The site on this HPr family phosphocarrier protein poses a problem of mixed chemistry. Its helices and loops set arginines and a lysine among acidic side chains, with glutamines and small nonpolar patches close by. A binder has to fit this surface while paying for every polar group it takes out of water.

The target sequence: MVFKETAVGRVFTHTDAQQIVGRCMRYDSEITFEMGTKKINGKSLMGVISMALKSDDVVTVIAKGDDQEDALAAAVKMLSAKHPE

The starting antibody Fv: VH: DVQLQESGPSLVKPSQTLSLTCSVTGDSVTSESWSWIRKFPGNRLEYMGYVSASGRTYYNPSLKSRISITRDTSKNQYYLDLNSVTTEDTATYYCANLEKGYWGQGTLVTVSA VL: DIVLTQSPATLSVTPGNSVSLSCRASQSILVQLHWYQQKSHESPRLLIKYASTLESGIPSRFSGSGSGTDFTLSINSVETEDFGMYFCQQDLGKFNTFGGGTKLEIK

Computed backbone of the complex, before any changes:
């Protein structure tokens, strides 16, 4: 498994949550977002929405699986982006 | 500016291997995912596969084990090999970065005896 | 496999009128749907990403909507430069797919 801590780049809308979940679903790896005591499945739309992500929140991304490096990089990039892609 | 340029033969005989090169300028083949797509006569697009930033490959199941995508990071190039071609593989071949919407100009490859 | 079905196959329009092009996915793809234009002898050009986000440099007469399975590309007041092929593309899974395309032609 691999992991990386990142600061969230912006306030995440419902549409932003759909985009990151959709991107995470692309990977075979398990993807977990940790914030404080919360552990959220990165492939769960309701889970990601419940995190209420906003600028400078600190999230640890954890990826475990065959494509874990690509999964980690993609999730960190989307969480840290200052604008929607 | 990012530019992609396909190169390779325009005519390939049936049963041979089709080999194409994509030369990338303005970005690194190791920093992004890079794809091959083809357009058949009749305007149908087919996604063929990609190589990821980490070097992992994913191939369209319809191409089974005929396809190979590789890269050479020192030349900033990536490649398509399609084995055992038939006339049904006649198409315009594109290299692309789908996430950013960058496409090469396309190269027509005709498979004919 | 995720199948994208575009309709109609051909759409004839008089310049100045508005049109809508449909793309339907065989299963939910959330907002992972992108629209391309391809004119004769050109490479595909990205118009809309994530169903509704207009790509930089694309005229504002283009817009996209939808999520899940039903998606629409709208062109308000079609101009002569808009004729050509339009494709939808999804990237929810590793196996990307394209729709069969809609040809936009002059009436």
């Amino acid at each position: 498994m691999v992991f990386k801590e990142t600061a969230v780049g912006r306030v995440f809308t419902h549409t932003d949550a759909q985009q990151i979940v959709g991107r995470c679903m692309r990977y075979d790896s398990e993807i977990t977002f940790e914030m404080g005591t919360k552990k959220i499945n990165g492939k769960s739309l309701m889970g990601v929405i419940s995190m209420a992500l906003k600028s400078d929140d600190v999230v640890t991304v954890i990826a475990k699986g065959d494509d874990q490096e690509d999964a980690l990089a993609a999730a960190v990039k989307m969480l840290s982006a200052k604008h929607p892609e | 500016d990012v530019q992609l340029q396909e190169s390779g033969p325009s005519l390939v005989k049936p049963s041979q291997t089709l080999s194409l090169t994509c030369s990338v300028t303005g970005d690194s083949v190791t920093s992004e995912s890079w794809s091959w797509i083809r357009k058949f006569p009749g305007n149908r697009l087919e996604y063929m596969g990609y190589v990821s930033a980490s070097g992992r490959t994913y191939y369209n199941p319809s191409l089974k084990s005929r396809i190979s995508i590789t890269r050479d990071t020192s030349k900033n190039q990536y490649y398509l090999d399609l084995n055992s071609v038939t006339t049904e593989d006649t198409a315009t071949y594109y290299c692309a970065n789908l996430e950013k919407g960058y496409w090469g100009q396309g190269t027509l490859v005709t498979v004919s005896a | 496999d995720i199948v994208l079905t575009q309709s109609p196959a051909t759409l004839s329009v008089t310049p100045g009128n508005s049109v809508s092009l449909s793309c339907r996915a065989s299963q939910s793809i959330l907002v992972q749907l992108h629209w391309y234009q391809q004119k004769s002898h050109e490479s595909p050009r990205l118009l809309i990403k994530y169903a509704s986000t207009l790509e930089s440099g694309i005229p504002s007469r283009f817009s996209g909507s939808g999520s899940g399975t039903d998606f629409t590309l709208s062109i308000n007041s079609v101009e002569t430069e808009d004729f050509g092929m339009y494709f939808c593309q999804q990237d929810l899974g590793k196996f990307n797919t394209f729709g069969g395309g809609t040809k936009l032609e002059i009436k």

Residues are numbered sequentially along each chain, not by an antibody scheme. Binder residues carry VH or VL, and the others belong to the target. Every structure here is a prediction, and every outcome is inferred from those structures without any measurement. Each mutant is built on and compared with the reference, the best design up to that point.

Q: What does VL V31Y + K49N do, in CDR-L1 and the framework?

A: Predicted binding is reduced. VL V31 lies against Q18 and Q19 on a target helix. Tyrosine keeps Q18 and hydrogen-bonds to its backbone but loses Q19, while VL N49 gives up the lysine's contact with E85. The pose shifts, drawing VH E99 onto R26 and taking VL L92 off G22. The larger ring may fit poorly, though either swap could be responsible.

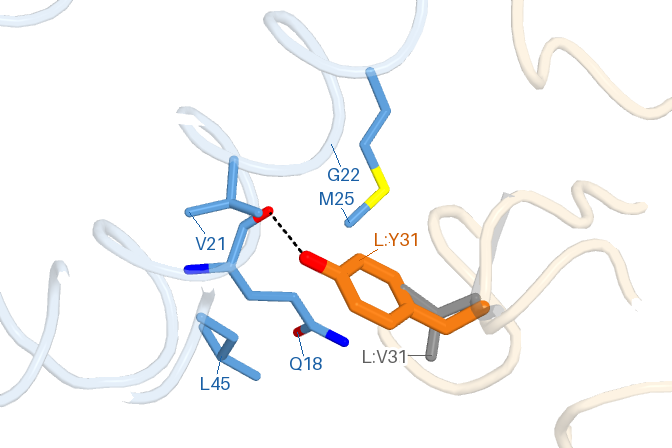
VL V31Y near Q18, V21 and G22, with the old binder overlaid on the new pose, the old side chain gray, the new one orange and target residues blue. Each close-up shows one of several predicted models, with close polar atoms joined by dashes; the discussion ignores those that don't recur across predictions.

Q: How does VL Y50W fare in CDR-L2?

A: It is predicted to be neutral. Tryptophan rests on Q19 and E85 just as tyrosine does, so either ring seems to serve. VH E99 gains a salt bridge to R26 without evident benefit, and the reference stands.

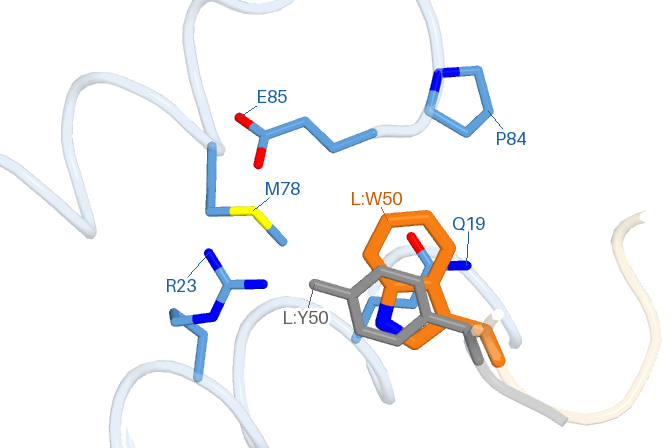
VL Y50W with Q19, R23 and E85.

Q: What about VH S52R + VL V31G, in CDR-H2 and CDR-L1?

A: Computed binding goes down sharply. VH S52 hydrogen-bonds to D70. Arginine trades that bond for a salt bridge to D67, contact with Y27 and a bond to the R26 backbone, bringing its charge close to that of R26. Glycine at VL 31 only grazes Q18. Repulsion and lost packing are both plausible costs.

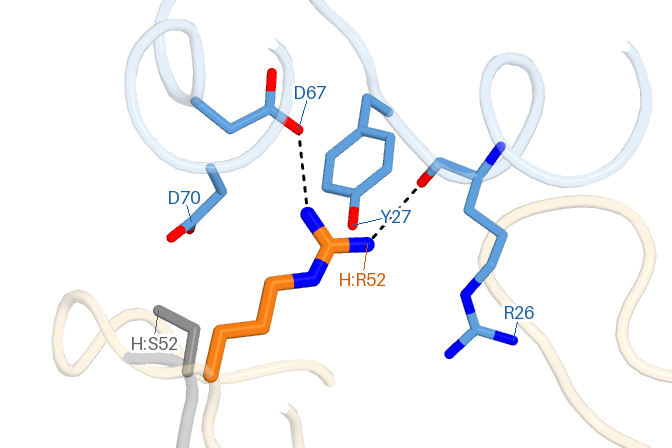
VH S52R with R26, Y27, D67 and D70.

Q: What follows from VL Q32E + L92I, in CDR-L1 and CDR-L3?

A: The mutant ranks lower. VL 32 still sits on G22, and VL 92 on G22 and M25, so the contacts do not explain the drop. One possibility is that glutamate loses water against a glycine that offers its charge no partner.

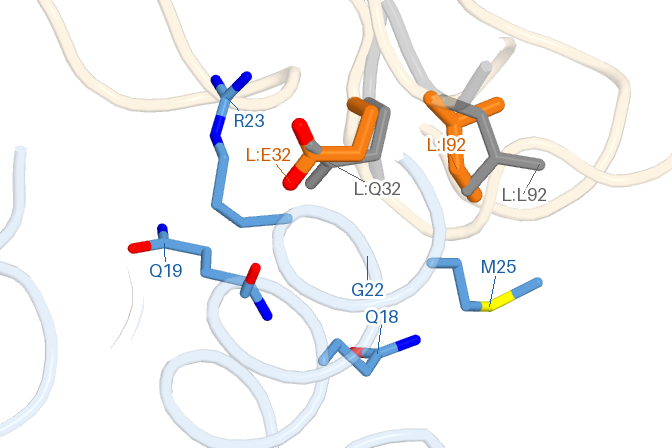
VL Q32E + L92I with G22, R23 and M25.

Q: And VH S54Y + VL V31N, in CDR-H2 and CDR-L1?

A: The pair is predicted to be deleterious. VH S54 bonds to D70 through both side chain and backbone, whereas tyrosine only leans on E69 and D70. VL N31 makes hydrogen bonds with T15 and Q18 but lets go of Q19. Those new bonds apparently cannot cover the losses.

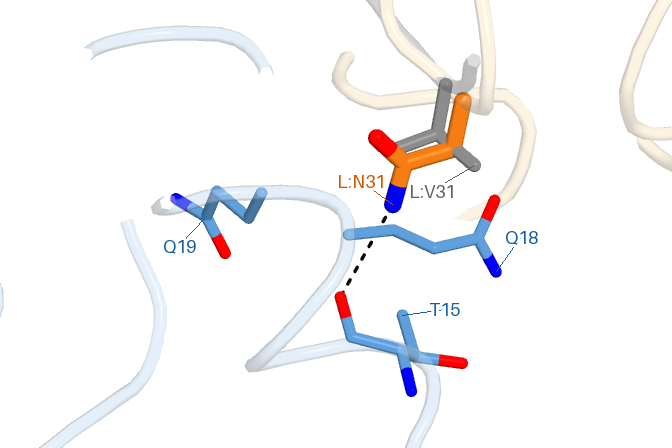
VL V31N with T15, Q18 and Q19.

Q: What is the effect of VH E32D + R56F, in CDR-H1 and CDR-H2?

A: Predicted binding is unchanged. The shorter acid at VH 32 drops a marginal contact with K77. Phenylalanine covers the loop residues D66 and D67 as arginine does, without the hydrogen bond to the D66 backbone. That bond seems dispensable, but the swaps are not adopted.

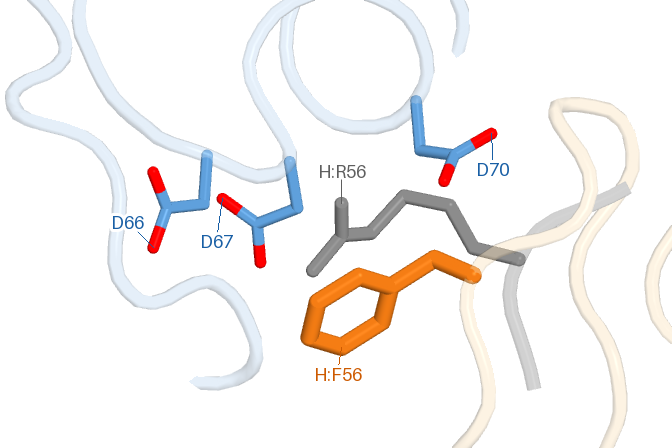
VH R56F with D66, D67 and D70.

Q: What does VH R56L do on its own?

A: Predicted binding is improved, and this mutant becomes the reference. Leucine keeps only the packing on D67, giving up D66 and its hydrogen bond. Fewer contacts do not account for a gain. Arginine forms no salt bridge here despite the nearby acids, so a compact, less flexible side chain may simply cost less to settle in place.

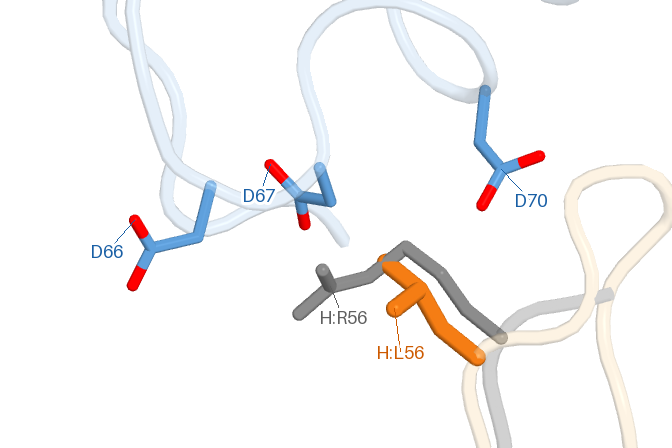
VH R56L with D66, D67 and D70.

Q: How does VH E99H + VL K49Y + G93E turn out, across CDR-H3, the framework and CDR-L3?

A: It ranks far lower. VH E99 only brushes R23, K77 and E85 in this reference, and histidine hydrogen-bonds to R23 and E85. VL Y49 preserves the lysine's contacts with E85, and VL E93 turns a faint contact with R26 into a backbone hydrogen bond. These contacts leave the fall unexplained. Removing charges that complement the target, or a glycine that lets the loop bend, could contribute.

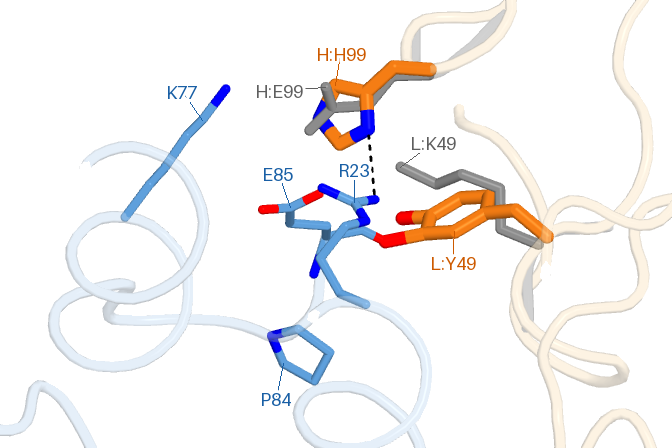
VH E99H + VL K49Y with R23, K77 and E85.

Q: What comes of VL Q32M + T53N, in CDR-L1 and CDR-L2?

A: Computed binding goes up, and both swaps are carried forward. Glutamine at VL 32 rests on G22 alone, while the flexible, nonpolar methionine spreads over Q19, G22 and R23. VL T53 hardly reaches Q19 or E85, but asparagine bonds to the E85 backbone. Nearby, VL D91 exchanges a backbone bond to R26 for a salt bridge to R23, and VL L30 gains Q18. Neither swap can be credited separately.

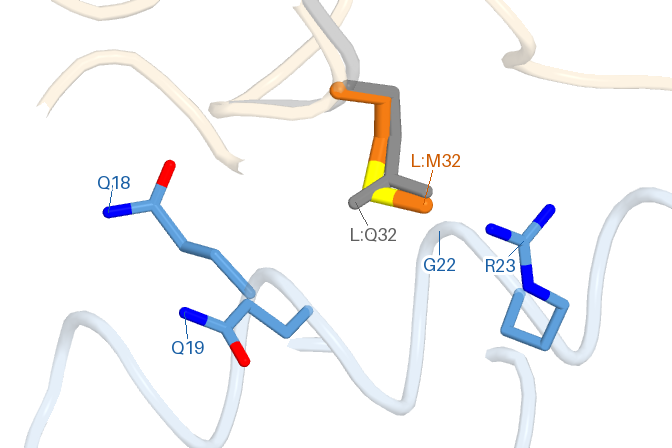
VL Q32M with Q19, G22 and R23.

Q: What about VH A53L + VL L92I + F95N, in CDR-H2 and CDR-L3?

A: The trio is predicted to be beneficial and becomes the reference. Alanine at VH 53 scarcely meets D70, whereas leucine packs against D70 and A73. VL I92 stays on G22 and M25, and VL 95 has no lasting target contact before or after. VL K94 adds a salt bridge to D67, and VL D91 a backbone bond to R23. Filling space beside A73 is an attractive explanation, but it is not tested alone.

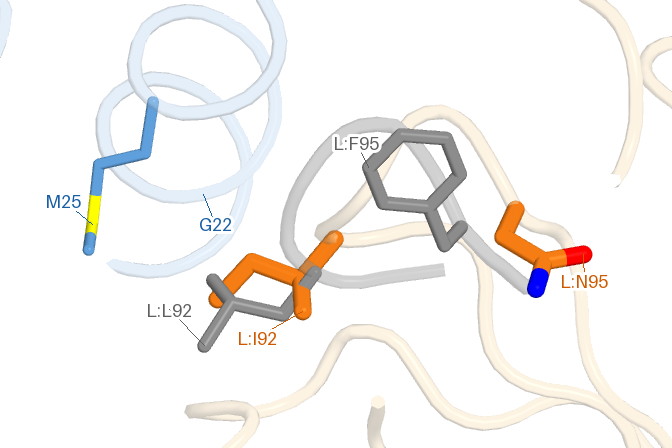
VL L92I + F95N, with G22 and M25 drawn on the target.

Q: Where does VL N96E, in CDR-L3, leave the design?

A: It ranks about level, so the reference stays. Glutamate converts a slight contact with R26 into a salt bridge, and VL G93 gains a backbone bond to the same arginine. The attraction may only repay the cost of removing water from the charges.

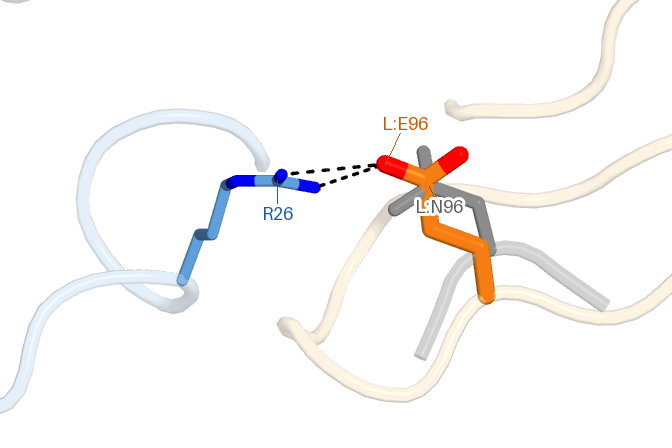
VL N96E with R26.

Q: What happens with VL V31Y + Y50E?

A: Predicted binding is greatly reduced. VL V31 now packs on T15, Q18 and Q19, and tyrosine retains only Q18, with a hydrogen bond. VL Y50 lies on Q19 and E85 and bonds to R23. Glutamate replaces this with a bond to Q19 and salt bridges to R23 and R26. VL L30 also leaves V21, VL M32 leaves Q19, and VL D91 loses its backbone bond to R23. The lost packing probably outweighs the new charge pairs.

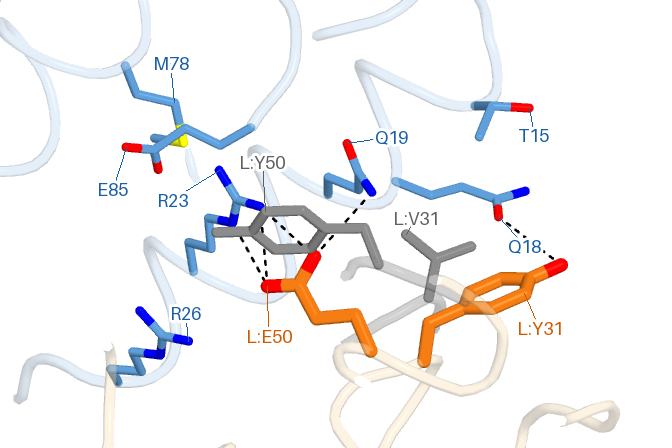
VL V31Y + Y50E with Q18, Q19, R23 and R26.

Q: And VL Y50R + I92Y?

A: Computed binding holds steady, and neither swap is kept. Arginine at VL 50 packs on Q19 and M78, losing E85 and the bond to R23, whose like charge is now close. VL Y92 covers G22 and M25 as isoleucine does. Both positions seem tolerant while packing survives, although opposing effects could cancel.

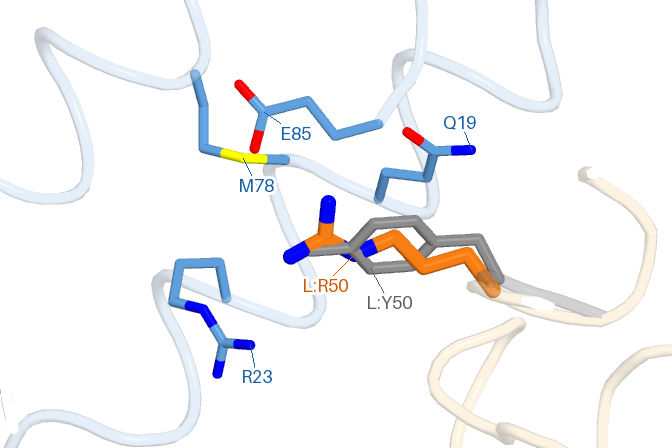
VL Y50R with Q19, R23, M78 and E85.

Q: How does VH E32D + VL M32S + N96Q compare?

A: The combination is predicted to be neutral and is set aside. VH 32 again loses its faint contact with K77, and VL 96 stays at the fringe of R26. Serine at VL 32 gives up methionine's packing and just skims G22. This cautions against crediting methionine alone for the earlier gain.

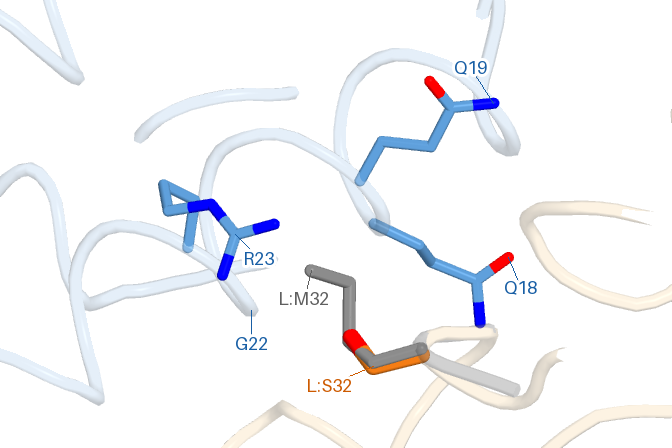
VL M32S with Q19, G22 and R23.

Q: What does VL V31N + D91W + G93W do, in CDR-L1 and CDR-L3?

A: Computed binding goes down steeply. VL N31 again bonds to T15 and Q18 and loses Q19. VL D91 holds R23 by a salt bridge and a backbone bond, and tryptophan forfeits both. The two tryptophans bond to R26 through their backbones, while VL Y50 loses its bond to R23 and VL I92 leaves G22. Disrupting the network around R23 is a likely cost, though the three swaps cannot be separated.

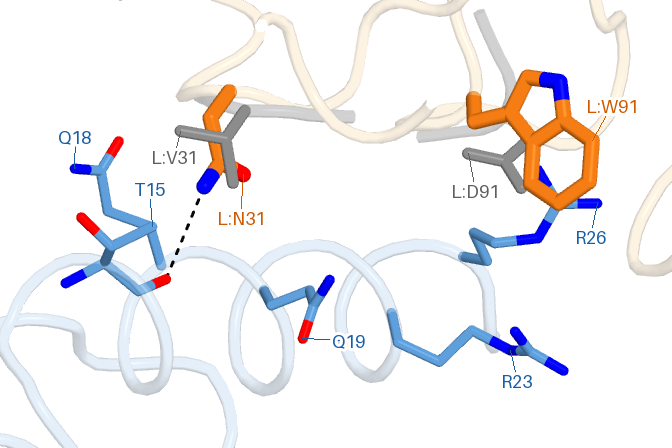
VL V31N + D91W with T15, Q18, R23 and R26.

The best design overall carries VH A53L + R56L and VL Q32M + T53N + L92I + F95N. It ranks far higher than the start, and its interface is predicted with confidence.

Its sequence: VH: DVQLQESGPSLVKPSQTLSLTCSVTGDSVTSESWSWIRKFPGNRLEYMGYVSLSGLTYYNPSLKSRISITRDTSKNQYYLDLNSVTTEDTATYYCANLEKGYWGQGTLVTVSA VL: DIVLTQSPATLSVTPGNSVSLSCRASQSILVMLHWYQQKSHESPRLLIKYASNLESGIPSRFSGSGSGTDFTLSINSVETEDFGMYFCQQDIGKNNTFGGGTKLEIK

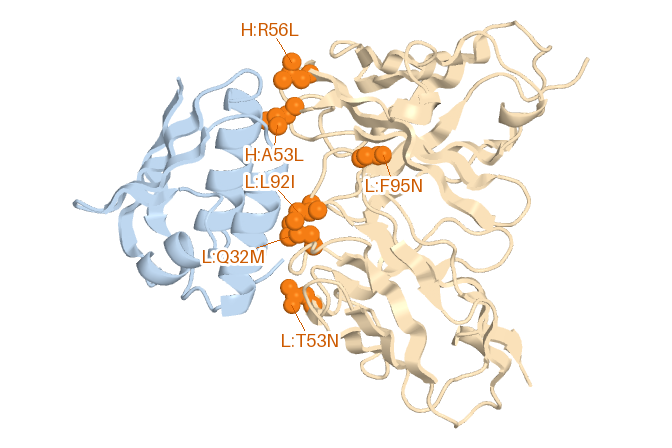
The whole final complex, with the target pale blue, the binder pale orange and side chains that differ from the start as orange spheres.

What this target wants, as far as the predictions go, is close packing along the helix from T15 to M25, held by selected polar contacts. They favor valine at VL 31, where every replacement, always made with other swaps, ranks lower. VL L30 covers V21, a bulky side chain at VL 92 covers G22 and M25, and an uncharged one suits VL 32. VL 50 accepts tyrosine, tryptophan or apparently arginine, all of which pack on Q19.

In CDR-H2, the predictions favor serines at VH 52 and 54 bonding to D70, with leucines at VH 53 and 56. The leucine at VH 56 is the only gain traced to a single swap. The best model also pairs VL D91 with R23, VL K94 with D28 and D67, VH E99 with K77, and both VL K49 and N53 with E85.

The predictions argue, mostly through combined swaps, against large replacements for the two serines, acids at VL 32 or 50, and the loss of VL D91 or G93. An added hydrogen bond or salt bridge does not reliably improve computed binding here, especially when it displaces existing packing.